Biochemist: What surface does this minibinder cover on its target, a WH1 domain-containing protein from Bilateria?

The target is: MCPLQKVQFQSCIATVKSDEQSICQARAAVMVYDDANKKWVPAGGSTGFSRVHIYHHTGNNAFRVVGRKIQDHQVVINCAIPKGLKYNQATQTFHQWRDARQVYGLNFGSKEDANVFATCMLSSSTT

The starting binder, of 64 residues, is: DEEDDEELNFKKYGEDEKYEARAKIAARFERRYIRKDGGWHATASGQILFMEYLNRQLDKAYAQ

In silico complex, binder last:
Amino acid sequence: MCPLQKVQFQSCIATVKSDEQSICQARAAVMVYDDANKKWVPAGGSTGFSRVHIYHHTGNNAFRVVGRKIQDHQVVINCAIPKGLKYNQATQTFHQWRDARQVYGLNFGSKEDANVFATCMLSSSTT
Amino acid sequence: DEEDDEELNFKKYGEDEKYEARAKIAARFERRYIRKDGGWHATASGQILFMEYLNRQLDKAYAQ
Repeated sequence: MCPLQKVQFQSCIATVKSDEQSICQARAAVMVYDDANKKWVPAGGSTGFSRVHIYHHTGNNAFRVVGRKIQDHQVVINCAIPKGLKYNQATQTFHQWRDARQVYGLNFGSKEDANVFATCMLSSSTT
Repeated sequence: DEEDDEELNFKKYGEDEKYEARAKIAARFERRYIRKDGGWHATASGQILFMEYLNRQLDKAYAQ
């Protein structure tokens, strides 16, 4: 096994851990706000749909958002969901929130995906 | 066609107001395009047009 393959295998394992479980998933274009340039940009650098999960770490009762581009599986979002997160459903299909570092936007592929994700996000931030 | 569709001026806005104004821009896109098309969210082209619309409106808001 060459060293490059070992590094990539470790990177995949480090993103989603064995004591975490996906509690919902949805399809959305993931966007972040670039404050320096005053514009929205695609998370991870390229446009396209991602499969976005909320993972629950059962040991810590902690939740995080992890999203991967459908085309190439690049991780484009990996952020914690703290208690009391203010999740803004700006439209039925575009939702946003922020932390100390970034503003995140999800533009969902359907209202159904948006509703599933929002319900899960709100539950995760209140547990 | 609402007053909240008028030109946004970011020169007087703090960060919280800018955050909220970004949500208003998304609502404008939904009112103007999604009711007419019904399918923009599901396509890659629609996602690109949405982000371009948001960024054009932000450019106008900062140019005031």

Structural biologist: It covers a face of beta strands and neighbouring loops, where aromatic side chains lie among polar ones, using two helices and the loop between them. The structures, and every verdict on whether binding strengthens, weakens or holds, are computed rather than measured. Each design is made from the best so far, the baseline, and compared with it.

Biochemist: If we introduce A26Q, should we expect the binder to improve?

Structural biologist: No, expect a steep decline. A26, in helix 1, rests against the target's F94, and with glutamine the binder cannot be placed reliably. There is probably too little room for the longer side chain.

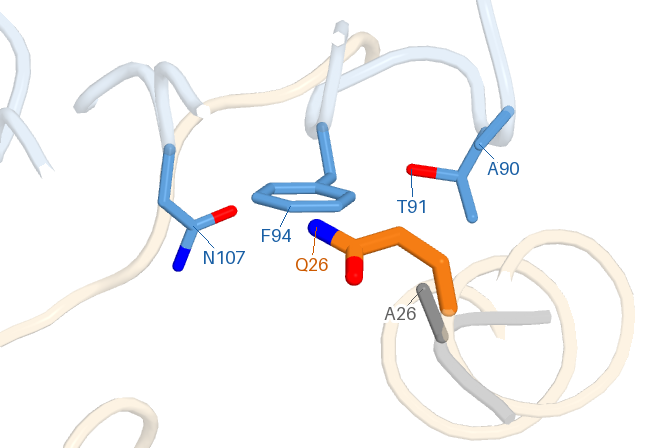
A26Q overlaid on the baseline pose near target A90, T91 and F94, with the old side chain gray, the new one orange and target residues blue. Each close-up shows one of several predicted models, with close polar atoms joined by dashes; only those that persist from model to model count as bonds in the text.

Biochemist: Does E30S with F50Q improve recognition of the target?

Structural biologist: No, predicted recognition is far worse. E30 in helix 1 meets target T91, while F50 in helix 2 nestles against target M31, F94 and N107. The variant has no trustworthy pose. Losing the aromatic packing may hurt, but either change could be responsible.

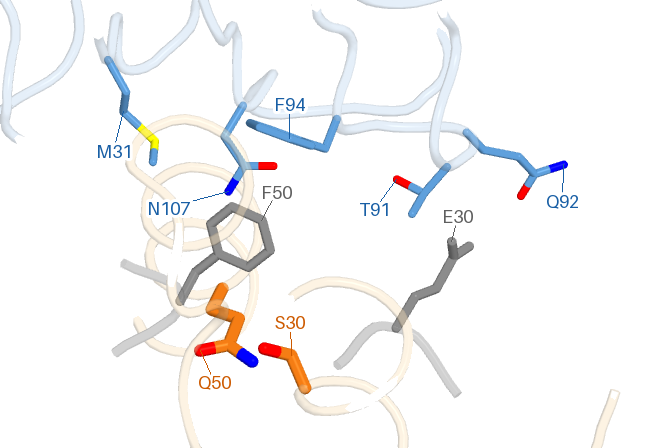
F50Q and E30S overlaid on the baseline pose near target M31, T91, F94 and N107.

Biochemist: Should I expect E30F alone to leave binding intact, or alter it?

Structural biologist: Expect it to become much worse. No dependable complex emerges, which suggests that a bulky ring suits the polar loop around target T91 less well than glutamate does.

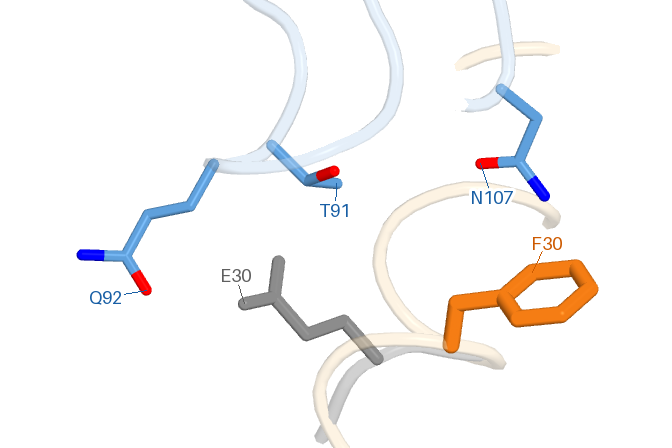
E30F overlaid on the baseline pose near target T91, Q92 and N107.

Biochemist: How would you classify binding after L58I: increased, decreased or unchanged?

Structural biologist: Greatly increased, by prediction, so L58I enters the baseline. The leucine in helix 2 only grazes target Y33, K38, K39 and W40, and isoleucine grazes the same residues except K39. These contacts do not explain the gain.

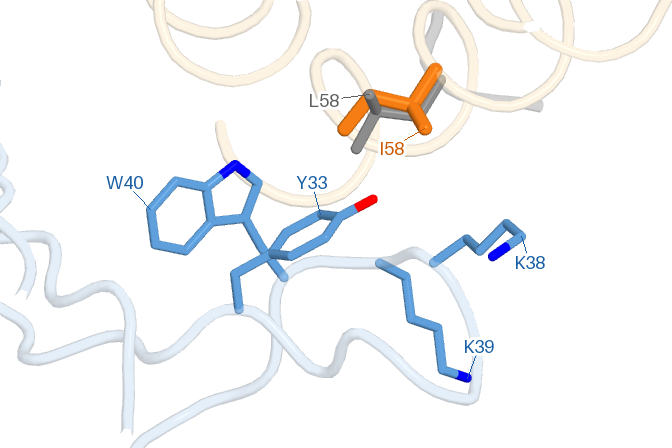
L58I beside target Y33, K38, K39 and W40.

Biochemist: What happens to affinity with E15D and E30T?

Structural biologist: Predicted affinity falls sharply. In helix 1, E15 sits near the like-charged target D35, and E30 against target T91; the new contacts are uncertain. Aspartate keeps the negative charge and threonine may fall short of the target's loop, but their effects cannot be separated.

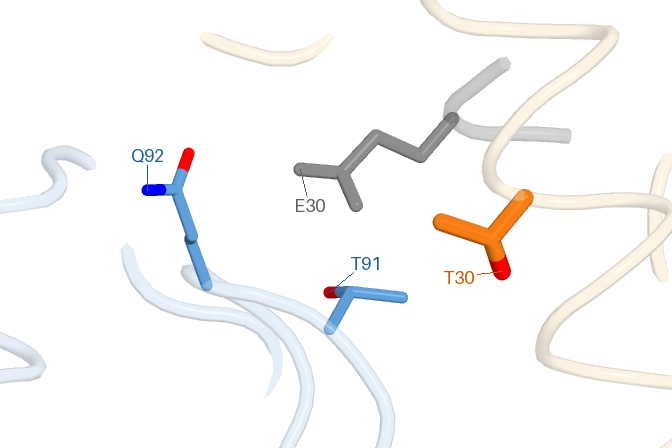
E30T overlaid on the baseline pose near target T91 and Q92.

Biochemist: If we introduce Y19F and R22P, should we expect improvement?

Structural biologist: No, expect a large decline. Y19 lies against target Q96, W97, R98 and V103 and hydrogen-bonds with Q96, while R22 leans on target Y33. The variant finds no convincing placement. Phenylalanine lacks the hydroxyl and proline may disrupt helix 1, so both are suspects.

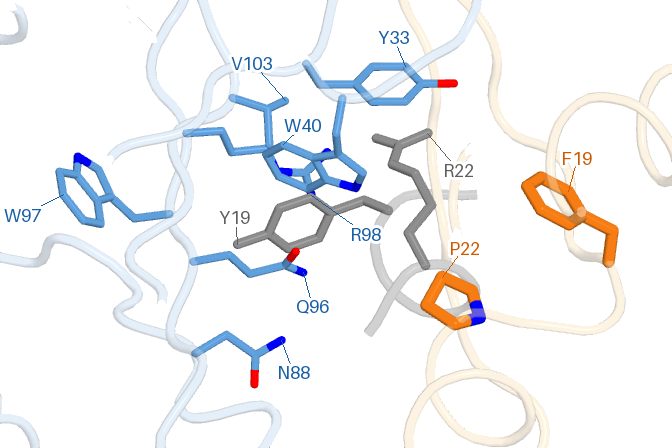
Y19F and R22P overlaid on the baseline pose near target Y33, Q96, R98 and V103.

Biochemist: Does A23W confer better recognition?

Structural biologist: No, modelled recognition worsens greatly. A23 in helix 1 just brushes target N88, A90 and Q96. With tryptophan the pose becomes unreliable, plausibly because the gap cannot hold its rings.

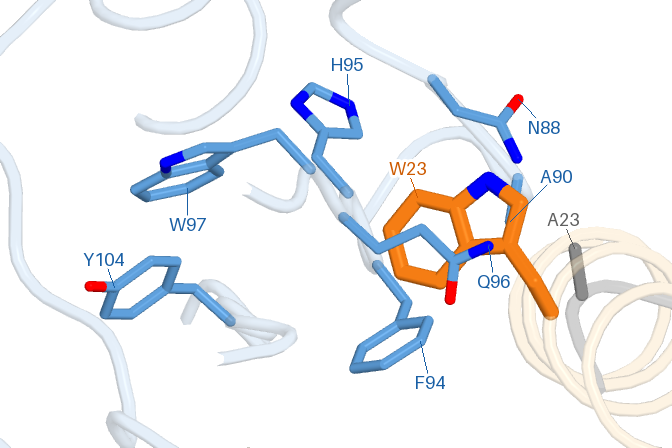
A23W overlaid on the baseline pose near target N88, A90, F94 and Q96.

Biochemist: Should I expect I48L to preserve binding or shift it?

Structural biologist: Expect it roughly preserved, so the baseline keeps I48. This helix 2 residue's contact with target T47 loosens, while binder Q47 gains a hydrogen bond to the backbone of target F108. The two may offset each other.

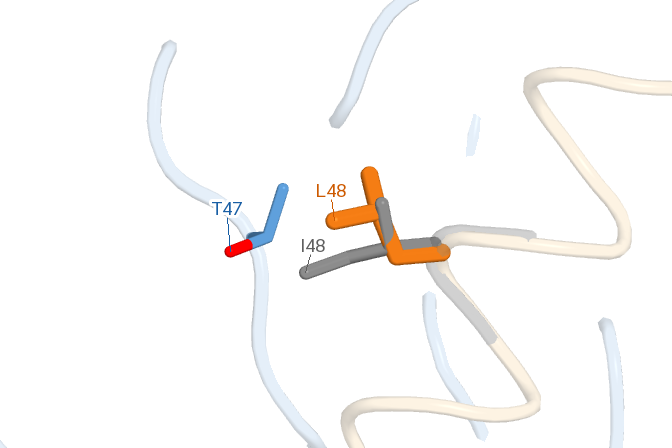
I48L beside target T47.

Biochemist: Is binding increased, decreased or unchanged by Y19F with E30R?

Structural biologist: Strongly decreased in the prediction, with no reliable pose. Removing the hydroxyl could cost a hydrogen bond to target Q96, and arginine reverses the charge beside target T91. Neither change appears alone, so the cause stays open.

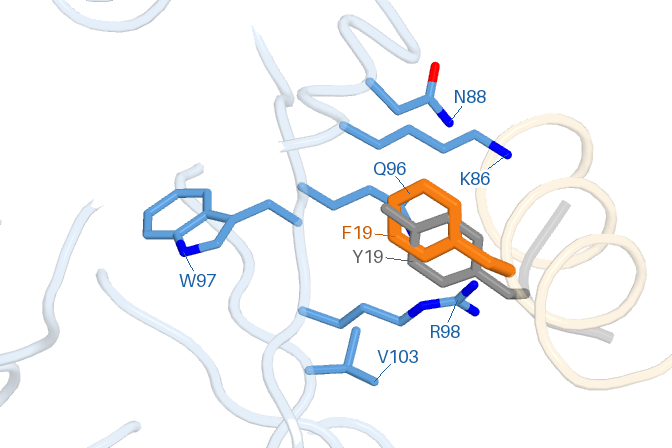
Y19F beside target Q96, W97, R98 and V103.

Biochemist: What does R22L do to affinity?

Structural biologist: Computed affinity holds steady, and the baseline stands. Leucine keeps the contact with target Y33 and also reaches target W40. Binder K18 gains a salt bridge to target D35, and binder I58 settles against target Y33. Hydrocarbon packing can apparently stand in for arginine here.

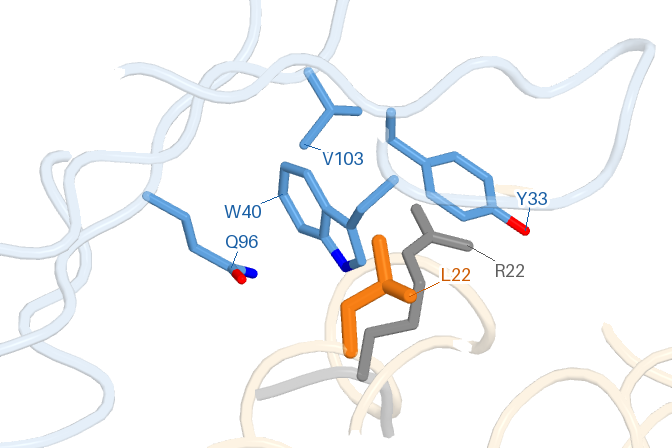
R22L beside target Y33 and W40.

Biochemist: With F50S and L54R, should we expect a better binder?

Structural biologist: No, expect a much poorer one. In helix 2, F50 covers target M31, F94 and N107, and L54 touches target W40; their replacements cannot be positioned with confidence. Polar and charged side chains probably fit this largely hydrophobic patch badly.

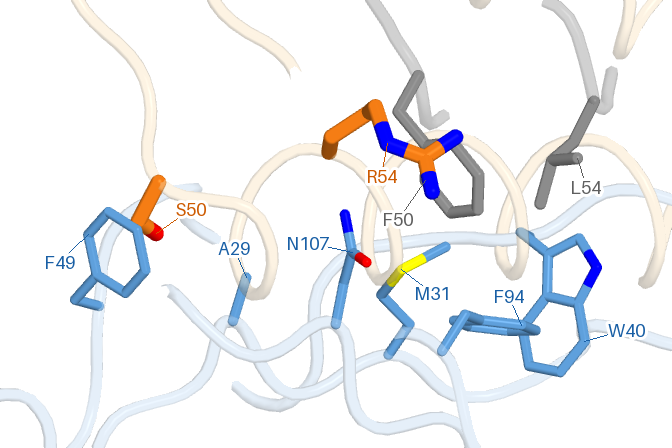
L54R and F50S overlaid on the baseline pose near target M31, W40, F94 and N107.

Biochemist: Do D16E and Y62D improve recognition?

Structural biologist: No, predicted recognition drops steeply. D16 in helix 1 forms a salt bridge with target R98, and Y62 in helix 2 lies along target K38. The new arrangement is uncertain. A longer acid might misalign the bridge, or aspartate might forfeit the ring's packing.

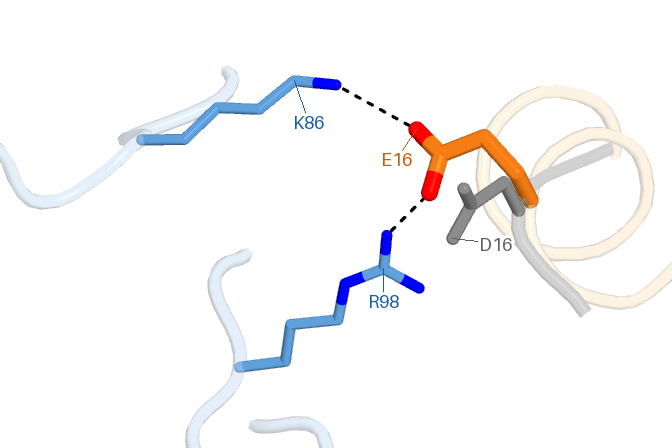
D16E beside target K86 and R98.

Biochemist: Should G38P with H41P leave binding intact, or alter it?

Structural biologist: It is predicted to alter it for the better, and both changes join the baseline. Both sit in the connecting loop, where position 38 makes no steady target contact before or after. P41 keeps histidine's contact with target T93 and adds target G109, whose backbone now hydrogen-bonds to that of binder A42. Binder Q47 and I48 lose their packing against target A29 and T47, respectively. The prolines may stiffen the loop in a useful shape, though neither can be credited alone.

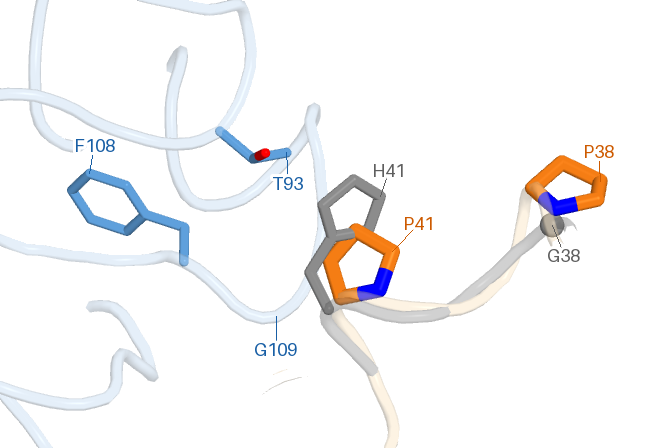
H41P and G38P with target T93, F108 and G109.

Biochemist: How would you classify the effect of G14S with A44L?

Structural biologist: Predicted binding is essentially unchanged, so neither is kept. Loop position 14 has no lasting target contact either way. In helix 2, leucine reaches target T47, which alanine does not, and binder Q47 and I48 regain their packing, without evident benefit.

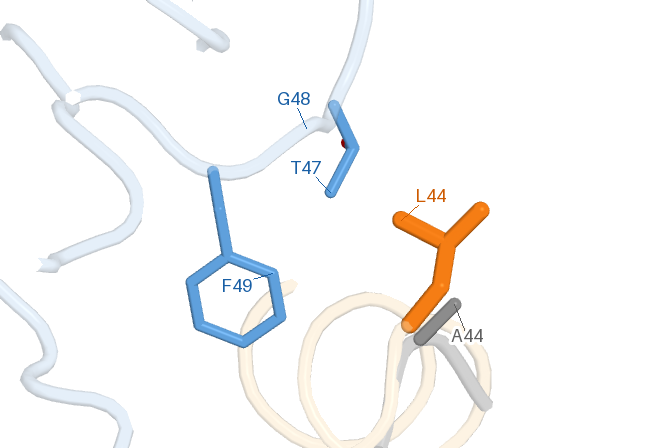
A44L beside target T47, G48 and F49.

Biochemist: What happens to affinity with R22K and Y62Q?

Structural biologist: Modelled affinity falls a long way. Yet lysine still meets target Y33 and glutamine still meets target K38, so the contacts leave the loss unexplained.

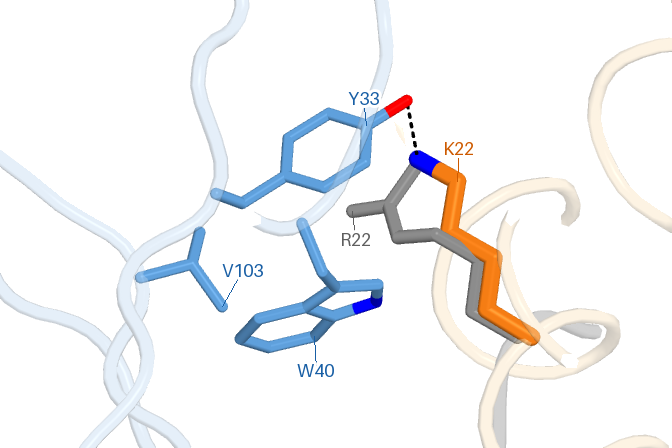
R22K beside target Y33, W40 and V103.

Biochemist: If we introduce A44L by itself, should we expect improvement?

Structural biologist: No, expect no meaningful difference, and the baseline stays. Leucine again reaches target T47, and the same neighbouring contacts return. Extra packing at this edge seems to add little.

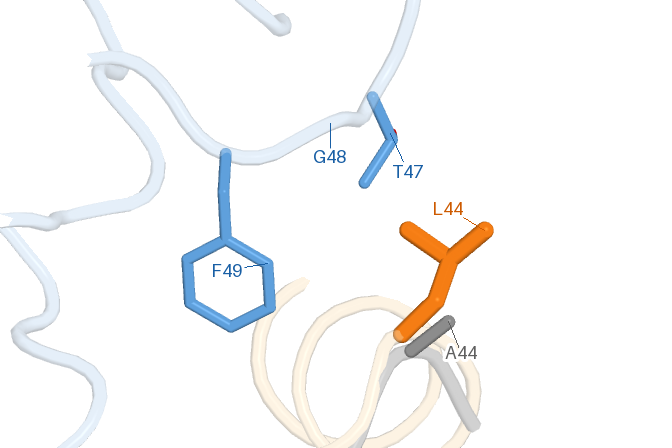
A44L with target T47, G48 and F49.

Biochemist: Does R22A with A42V confer improved recognition?

Structural biologist: No, predicted recognition is far worse. Position 22 trades target Y33 for target W40, and V42 touches target G109 without the backbone hydrogen bond. Binder Y19 loses target V103, and the binder's own W40 loses target N107. Binder K18 gains contact with target Y33 and a salt bridge to target D35, and binder E15 no longer crowds that acid, but apparently these do not compensate. Either change could drive the loss.

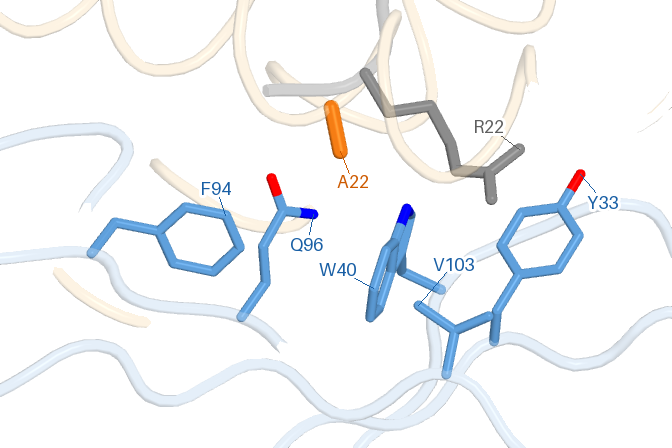
R22A beside target Y33, W40 and V103.

Biochemist: Which design ranks best overall?

Structural biologist: The one carrying L58I, G38P and H41P, which has a confidently modelled interface and is predicted to bind far better than the start.

Its sequence is: DEEDDEELNFKKYGEDEKYEARAKIAARFERRYIRKDPGWPATASGQILFMEYLNRQIDKAYAQ

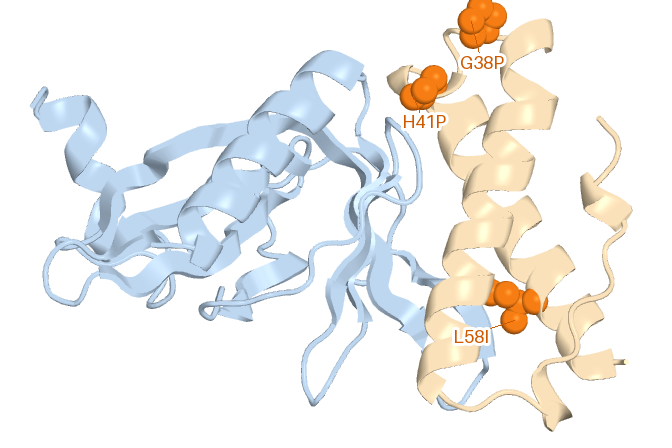
The whole final complex, with the target pale blue, the binder pale orange and the side chains from G38P, H41P and L58I as orange spheres.

Biochemist: So what does this target want from a binder?

Structural biologist: In helix 1, the predictions favor small residues at 23 and 26, tyrosine at 19 against target Q96, and aspartate at 16 facing target R98. They favor glutamate at 30, which in the best design also hydrogen-bonds to the backbone of target Q92. Position 22 accepts arginine or leucine against target Y33.

In helix 2, they favor hydrophobic F50, M51 and L54 over the target's M31, W40 and F94, along with isoleucine at 58 and tyrosine at 62. Binder Q47 and N55 supply hydrogen bonds to target N107 and W40, respectively. In the loop, they favor the proline pair, with binder A42 bonded to target G109. Support for positions 47, 51 and 55 comes from contacts alone, and 16, 19, 42, 50, 54 and 62 vary only in paired changes.

The predictions argue against bulk at 23 and 26, a ring at 30, proline within helix 1, and polar replacements on the hydrophobic face, and they offer little reward for more packing around target T47.